Side-chain replacements in a minibinder against a bacterial Rib/alpha-like domain

The starting design is a 74-residue minibinder built around three helices, and the predictions cannot place it reliably on its target, a bacterial Rib/alpha-like domain-containing protein. Every structure and binding outcome here is computed, and none comes from an experiment.

The target sequence, which may be one domain of the protein, is: EIKVPVTVGEQPQTDQYDPEAGSIKKPYGEPTTEDEVTNEVTIPGYPEDGEQPTLKVKDPSELPDGNTPGTTEVTVEVTYPDGTKDEIKVPVTVGEQPQTDQYDPEAGSIKKPYGEPTTEDEVTNEVT

The starting binder sequence is: PSEEELYDIGMRAFEDYFRERGVDVENLPEHVRERIDAEIRMDVELAGIFDGEEQFVRVLRADARNIYQPYKAQ

This is the structural model for those sequences.
Amino acid sequence: EIKVPVTVGEQPQTDQYDPEAGSIKKPYGEPTTEDEVTNEVTIPGYPEDGEQPTLKVKDPSELPDGNTPGTTEVTVEVTYPDGTKDEIKVPVTVGEQPQTDQYDPEAGSIKKPYGEPTTEDEVTNEVT
Amino acid sequence: PSEEELYDIGMRAFEDYFRERGVDVENLPEHVRERIDAEIRMDVELAGIFDGEEQFVRVLRADARNIYQPYKAQ
């Protein structure tokens, strides 16, 4: 097996790089913006100097409005300077609706604001 | 596929992600392994909304990245 430096023709940048993304966790009721999604995408090994790829949400209707708990995927299109394109899906998880707004505070709310339920903080103290 | 089979698929996705970066999941501190276990179980409970095993694995690898990044930074 012989490794030859590849100096032949222009290897498409989509073949040279593989985008990577993490998952996004959102509180209930908070819409997810295109910027939040594209900011989760990184391209390992891509030079920091020079012309950078363009990242866009391919279908903005995929952006969660925050009203449906669960996980969906948002497709990001990566357009490299050589014109080739790649796609990556960014999972966005919307949390459950907070329960503290559903009943009389006099009954003792045990829920913190949405997005951070923890049982060790559920003492008898009433906190909004 | 049973919940146990889904869990095994998810754990393999986590192990693959970490191994690609030189880390063996079995050597992680217990609290990190517990976070991994909890994340996989959450995704297994949501598996019905995924479009097949390929999407499930993509979600699990994205979750692995979220756990790996803070661990690596320490």

Each design makes one replacement in the binder and is compared with the best design so far, initially the starting sequence.

V59A, in the binder's third helix, is predicted to diminish binding. Alanine keeps the position nonpolar and suits a helix, but gives up the branches with which valine can fill space against a neighbor. Neither version settles into a dependable pose, so the loss cannot be traced to a particular contact. V59 stays.

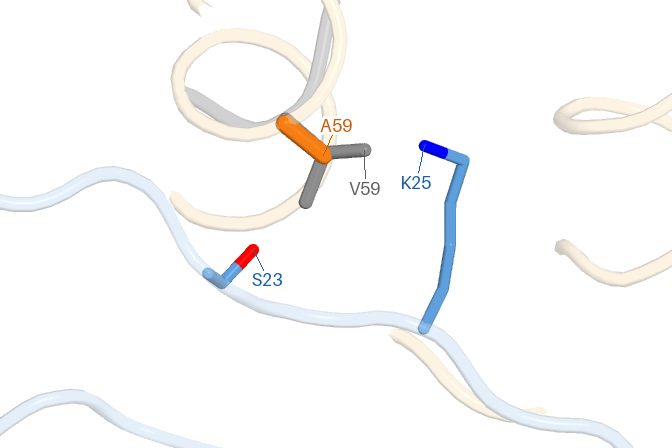
V59A near target S23 and K25, with the old binder laid onto the new pose; in the close-ups the old side chain is gray, the new one orange and the target's residues blue. Each close-up shows one of several predicted models, with close polar atoms joined by dashes; the description keeps to bonds found in a majority of the models.

A62M, about a turn further along the same helix, is also expected to diminish binding. It exchanges a methyl group for a long, flexible, nonpolar side chain. The binder's placement is uncertain before and after, so a lack of room for methionine is only a possible explanation. Alanine is kept.

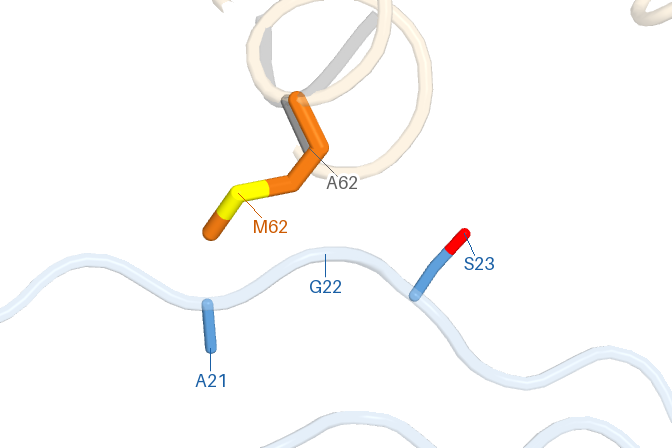
A62M beside target A21, G22 and S23, with the old binder laid onto the new pose.

With N66I, still in the third helix, predicted binding diminishes. Asparagine's amide can donate and accept hydrogen bonds, whereas isoleucine is nonpolar and branches close to the backbone. Either change could matter, but there is no reliable interface in which to tell them apart, and the replacement is dropped.

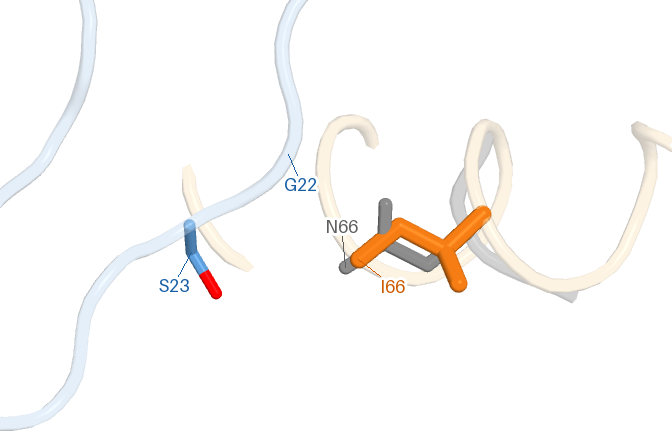
N66I and target G22 and S23, with the old binder laid onto the new pose.

D63F puts an aromatic ring in place of a short acidic side chain on the third helix, and is predicted to diminish binding. It removes a negative charge and adds considerable bulk in one step. The extra nonpolar surface does not bring a well-defined pose, and no contact accounts for the result. D63 remains.

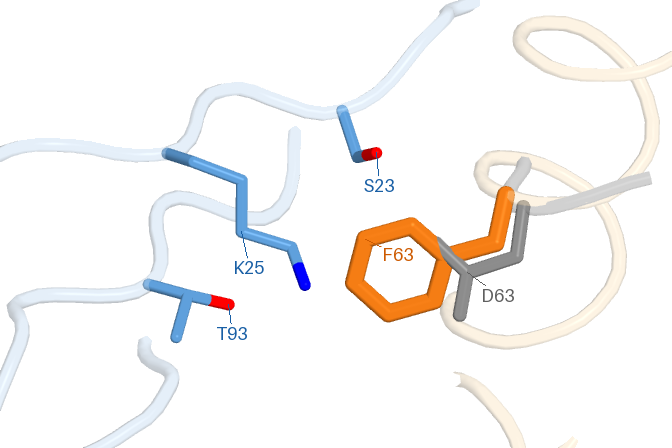
D63F shown with target S23, K25 and T93.

V59F returns to position 59 with a larger side chain, and the prediction is diminished binding. The pose is again unresolved. Since alanine and phenylalanine both fare worse than valine, the position may prefer a nonpolar group of intermediate size, though that is an inference from the outcomes alone.

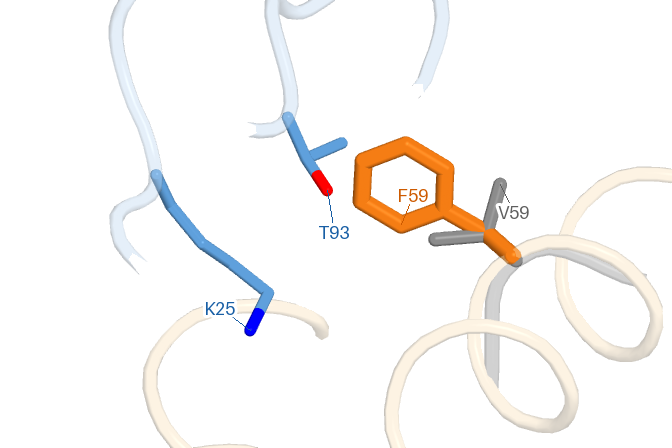
V59F near target K25 and T93, with the old binder laid onto the new pose.

N66A is computed to diminish binding. Alanine is small and favors helices, so bulk and branching cannot be the common reason that it and isoleucine fall behind asparagine. Both lack the amide, which suggests a polar role for this position, although the uncertain poses identify no partner for it.

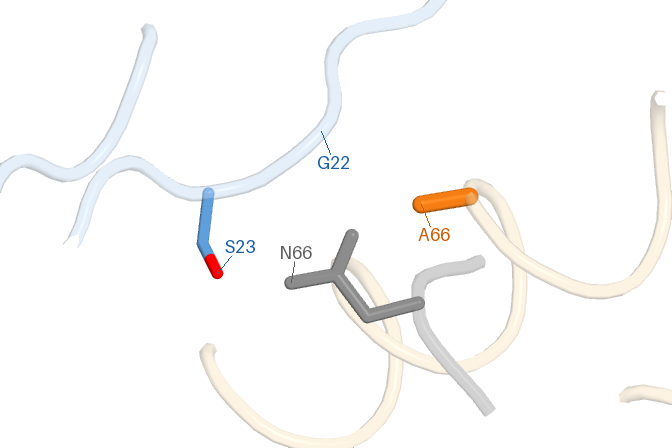
N66A alongside target G22 and S23.

In the second helix, M42R is predicted to diminish binding. A flexible nonpolar side chain becomes a longer, positively charged one. The target is acidic overall, yet adding positive charge here does not help, perhaps because the immediate surroundings matter more than net charge. Neither design docks convincingly enough to show this, and M42 is retained.

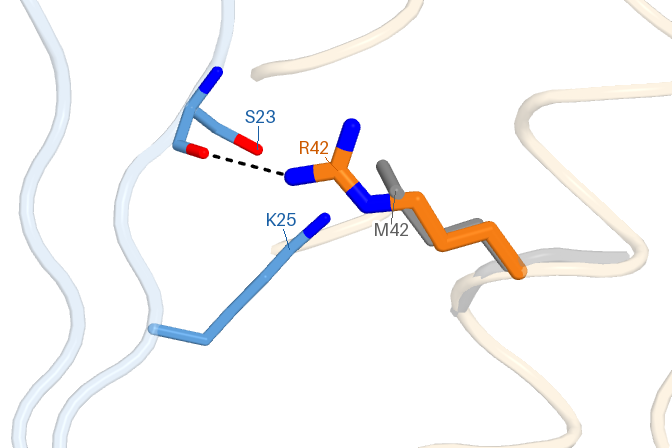
M42R near target S23 and K25, with the old binder laid onto the new pose.

Y17N, in the first helix, leaves predicted binding about the same. The large phenolic ring gives way to a small amide that can still form hydrogen bonds. With both versions poorly placed, the tie says little about what tyrosine could contribute to a formed interface. The starting sequence remains the best design so far.

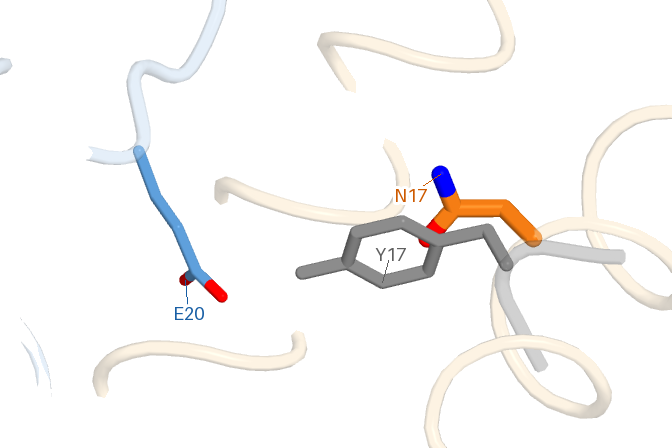
Y17N shown with target E20.

N66L is expected to diminish binding. Leucine is close to asparagine in shape but has no polar atoms in its side chain, which adds weight to the idea that the amide matters. There is still no trustworthy pose to check that against, and asparagine stays.

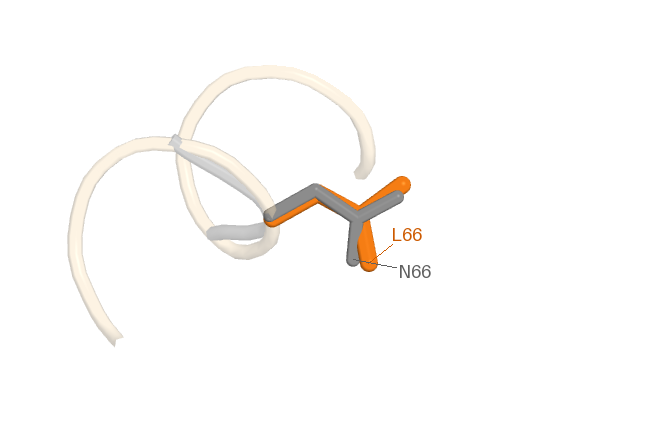
N66L, with the old binder laid onto the new pose and no target residue close enough to be drawn.

R21P, at the end of the first helix, makes no appreciable difference to predicted binding. Proline removes the positive charge and restricts the backbone, a change a helix may tolerate better near its end than in its middle. Arginine's contacts are undefined in the starting design, and proline makes no consistent contact with the target. The replacement is not carried forward.

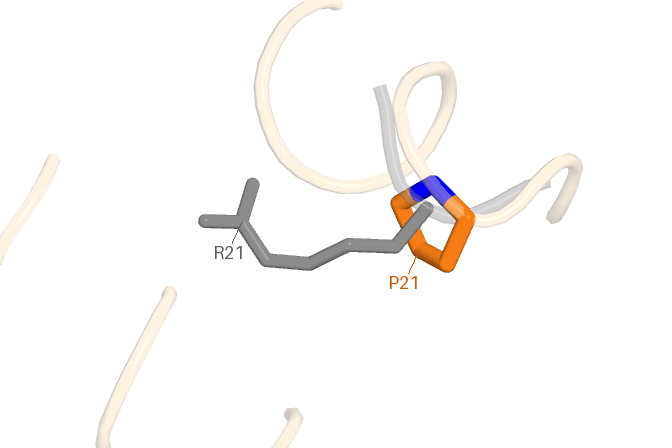
R21P, with the old binder laid onto the new pose and no target residue near enough to show.

N66Q keeps the amide and lengthens the side chain by one carbon, and it is predicted to diminish binding. The binder again lacks a settled position. Isoleucine, alanine, leucine and glutamine all fare worse than asparagine, so polarity alone is not enough. A reading that fits them all is that the position needs an amide at asparagine's particular reach.

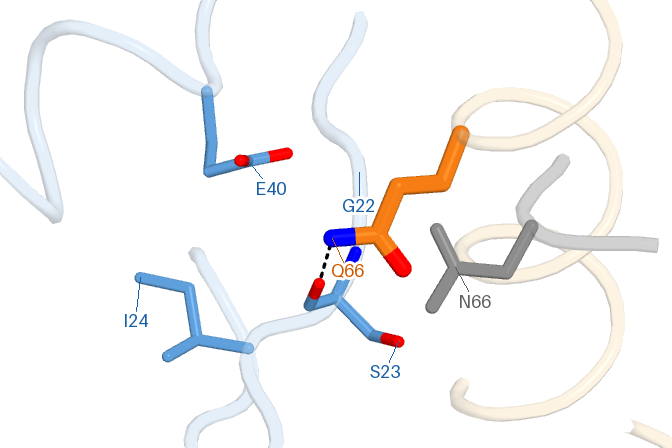
N66Q among target G22, S23, I24 and E40.

Q55Y, early in the third helix, leaves computed binding essentially unchanged. Whereas glutamine has no reliable placement in the starting design, tyrosine lies against target T71 and E73 and forms a hydrogen bond to the backbone of T71. A ring with a hydroxyl is plausible chemistry for this exposed, polar strand, but these contacts bring no overall advantage. Q55 is kept.

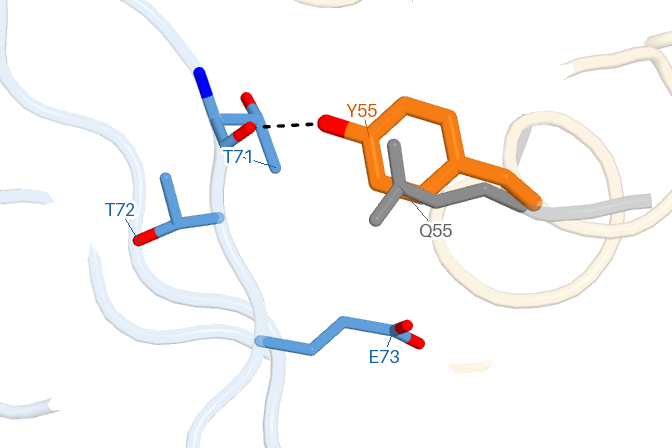
Q55Y beside target T71, T72 and E73, with the old binder laid onto the new pose.

I49L, at the end of the second helix, is predicted to boost binding greatly. The binder goes from an uncertain placement to a defined one, with L49 resting against target P69, G70, T93 and E96. Its backbone also hydrogen bonds with target T71, including a link between the two main chains. Leucine and isoleucine have the same atoms and differ in where the side chain branches. Moving the branch away from the backbone may let the residue fit this patch while bringing its main chain close to the target's strand. This becomes the best design so far, and L49 is carried forward.

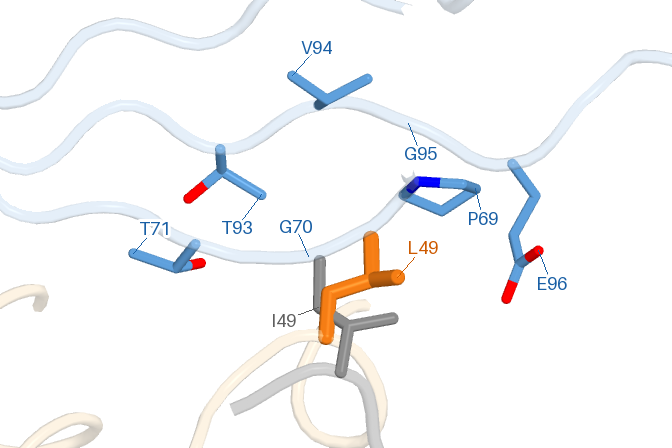
I49L with target P69, G70, T71, T93, V94, G95 and E96, the old binder laid onto the new pose.

R65N, made in the third helix of the I49L design, is predicted to boost binding. Arginine lies across target E20, A21 and G22, and forms hydrogen bonds to target T42 and the backbone of target E40. Asparagine keeps only the contact with A21, so the contacts do not explain the gain. Possibly a short side chain lets the helix sit more comfortably against this loop, or costs less to hold in place than a long, flexible one. The best design so far now carries I49L and R65N.

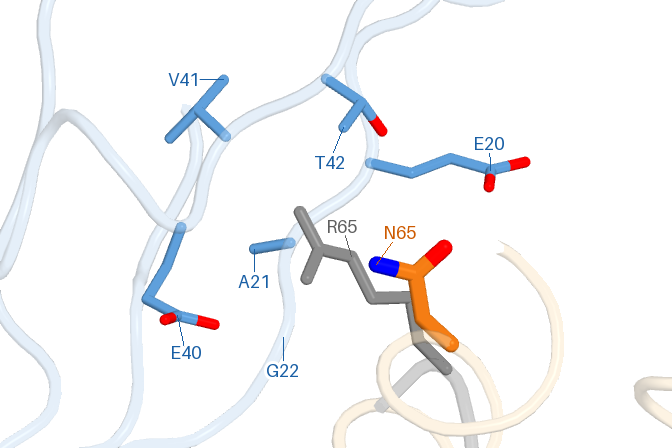
R65N shown with target E20, A21, G22, E40, V41 and T42.

Adding I67V, also in the third helix, gives a predicted boost to binding. Neither isoleucine nor valine touches the target consistently, but elsewhere binder R58 gains a contact against target E73. The effect is presumably indirect: removing one carbon may adjust how the helix packs within the binder and so how it meets the target. V67 joins L49 and N65 in the best design so far.

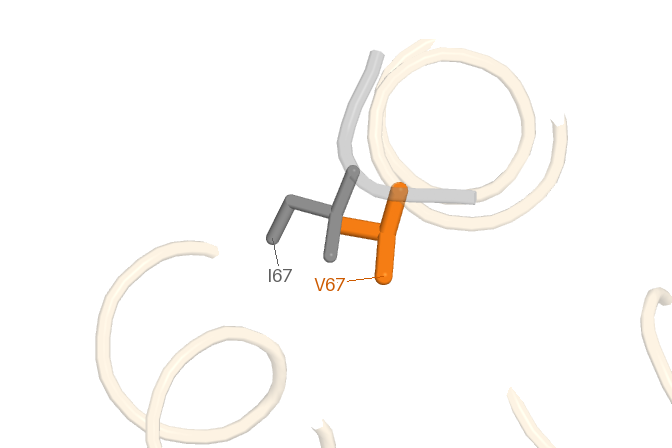
I67V, with no target residue close enough to be drawn.

D43K, in the second helix, is predicted to diminish binding sharply. Aspartate forms a salt bridge with target K25, and with lysine in its place the binder no longer holds a reliable pose. The likely cause is that reversing the charge both removes an attraction and brings like charges together. Even on an acidic target, this spot appears to call for an acidic partner. D43 is retained.

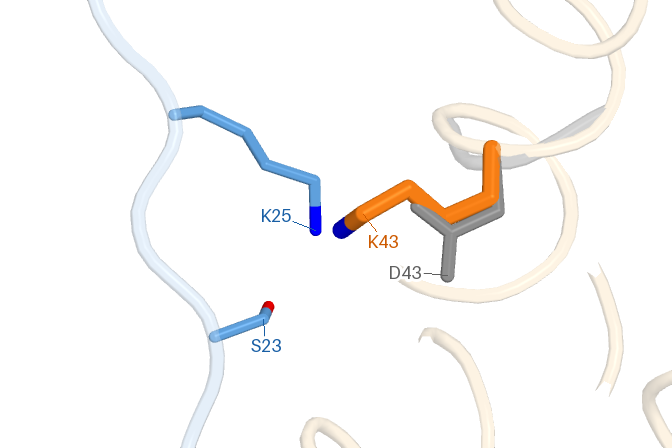
D43K near target S23 and K25, with the variant laid onto the earlier design's pose.

The best design overall combines I49L, R65N and I67V. It is predicted to bind far better than the starting design, and its modelled interface is confidently placed.

Its sequence is: PSEEELYDIGMRAFEDYFRERGVDVENLPEHVRERIDAEIRMDVELAGLFDGEEQFVRVLRADANNVYQPYKAQ

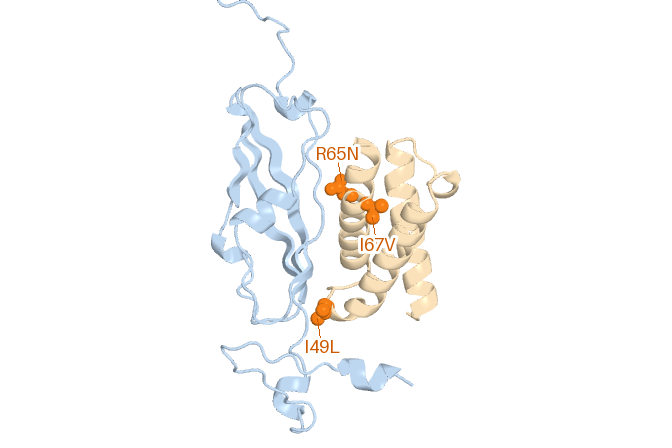
The whole final complex, with the target pale blue, the binder pale orange and the side chains that differ from the start as orange spheres.

Against this target, the predictions favor a binder that spans the strands around target T71, E73, P91 and T93 and the stretch from target E20 to K25. At the first site they favor leucine over isoleucine at binder position 49, with its backbone free to hydrogen bond to target T71. Nearby, binder F50 covers target T93, while binder Q55 and R58 meet target E73 with a hydrogen bond and a salt bridge respectively. Binder V59 rests on target P91, and binder A62 fits against target G22, S23 and P91. The predictions favor a medium nonpolar side chain at 59 and a small one at 62.

Around target K25, they favor acidic side chains with nonpolar support. Binder D43 and D63 form salt bridges to the lysine, D63 also hydrogen bonds to target S23, and binder M42 and L46 lie against the lysine. Short amides suit the adjoining loop: binder N65 hydrogen bonds to the backbone of target A21, and binder N66 to the backbone of target S23 and to target E40. Binder Y17, R21 and Q69 offer polar partners to target E20, although the replacements at 17 and 21 made little difference before the pose was established. Away from the contact surface, valine is favored over isoleucine at binder position 67.

The predictions argue against positive charge at binder positions 42 and 43, bulky side chains at 59, 62 and 63, alanine at 59, arginine at 65, and a nonpolar side chain or longer amide at 66. The warnings at 43 and 65 come from a binder with a defined pose. The others come from the poorly placed starting design, so they agree with the final interface but have not been tested in it.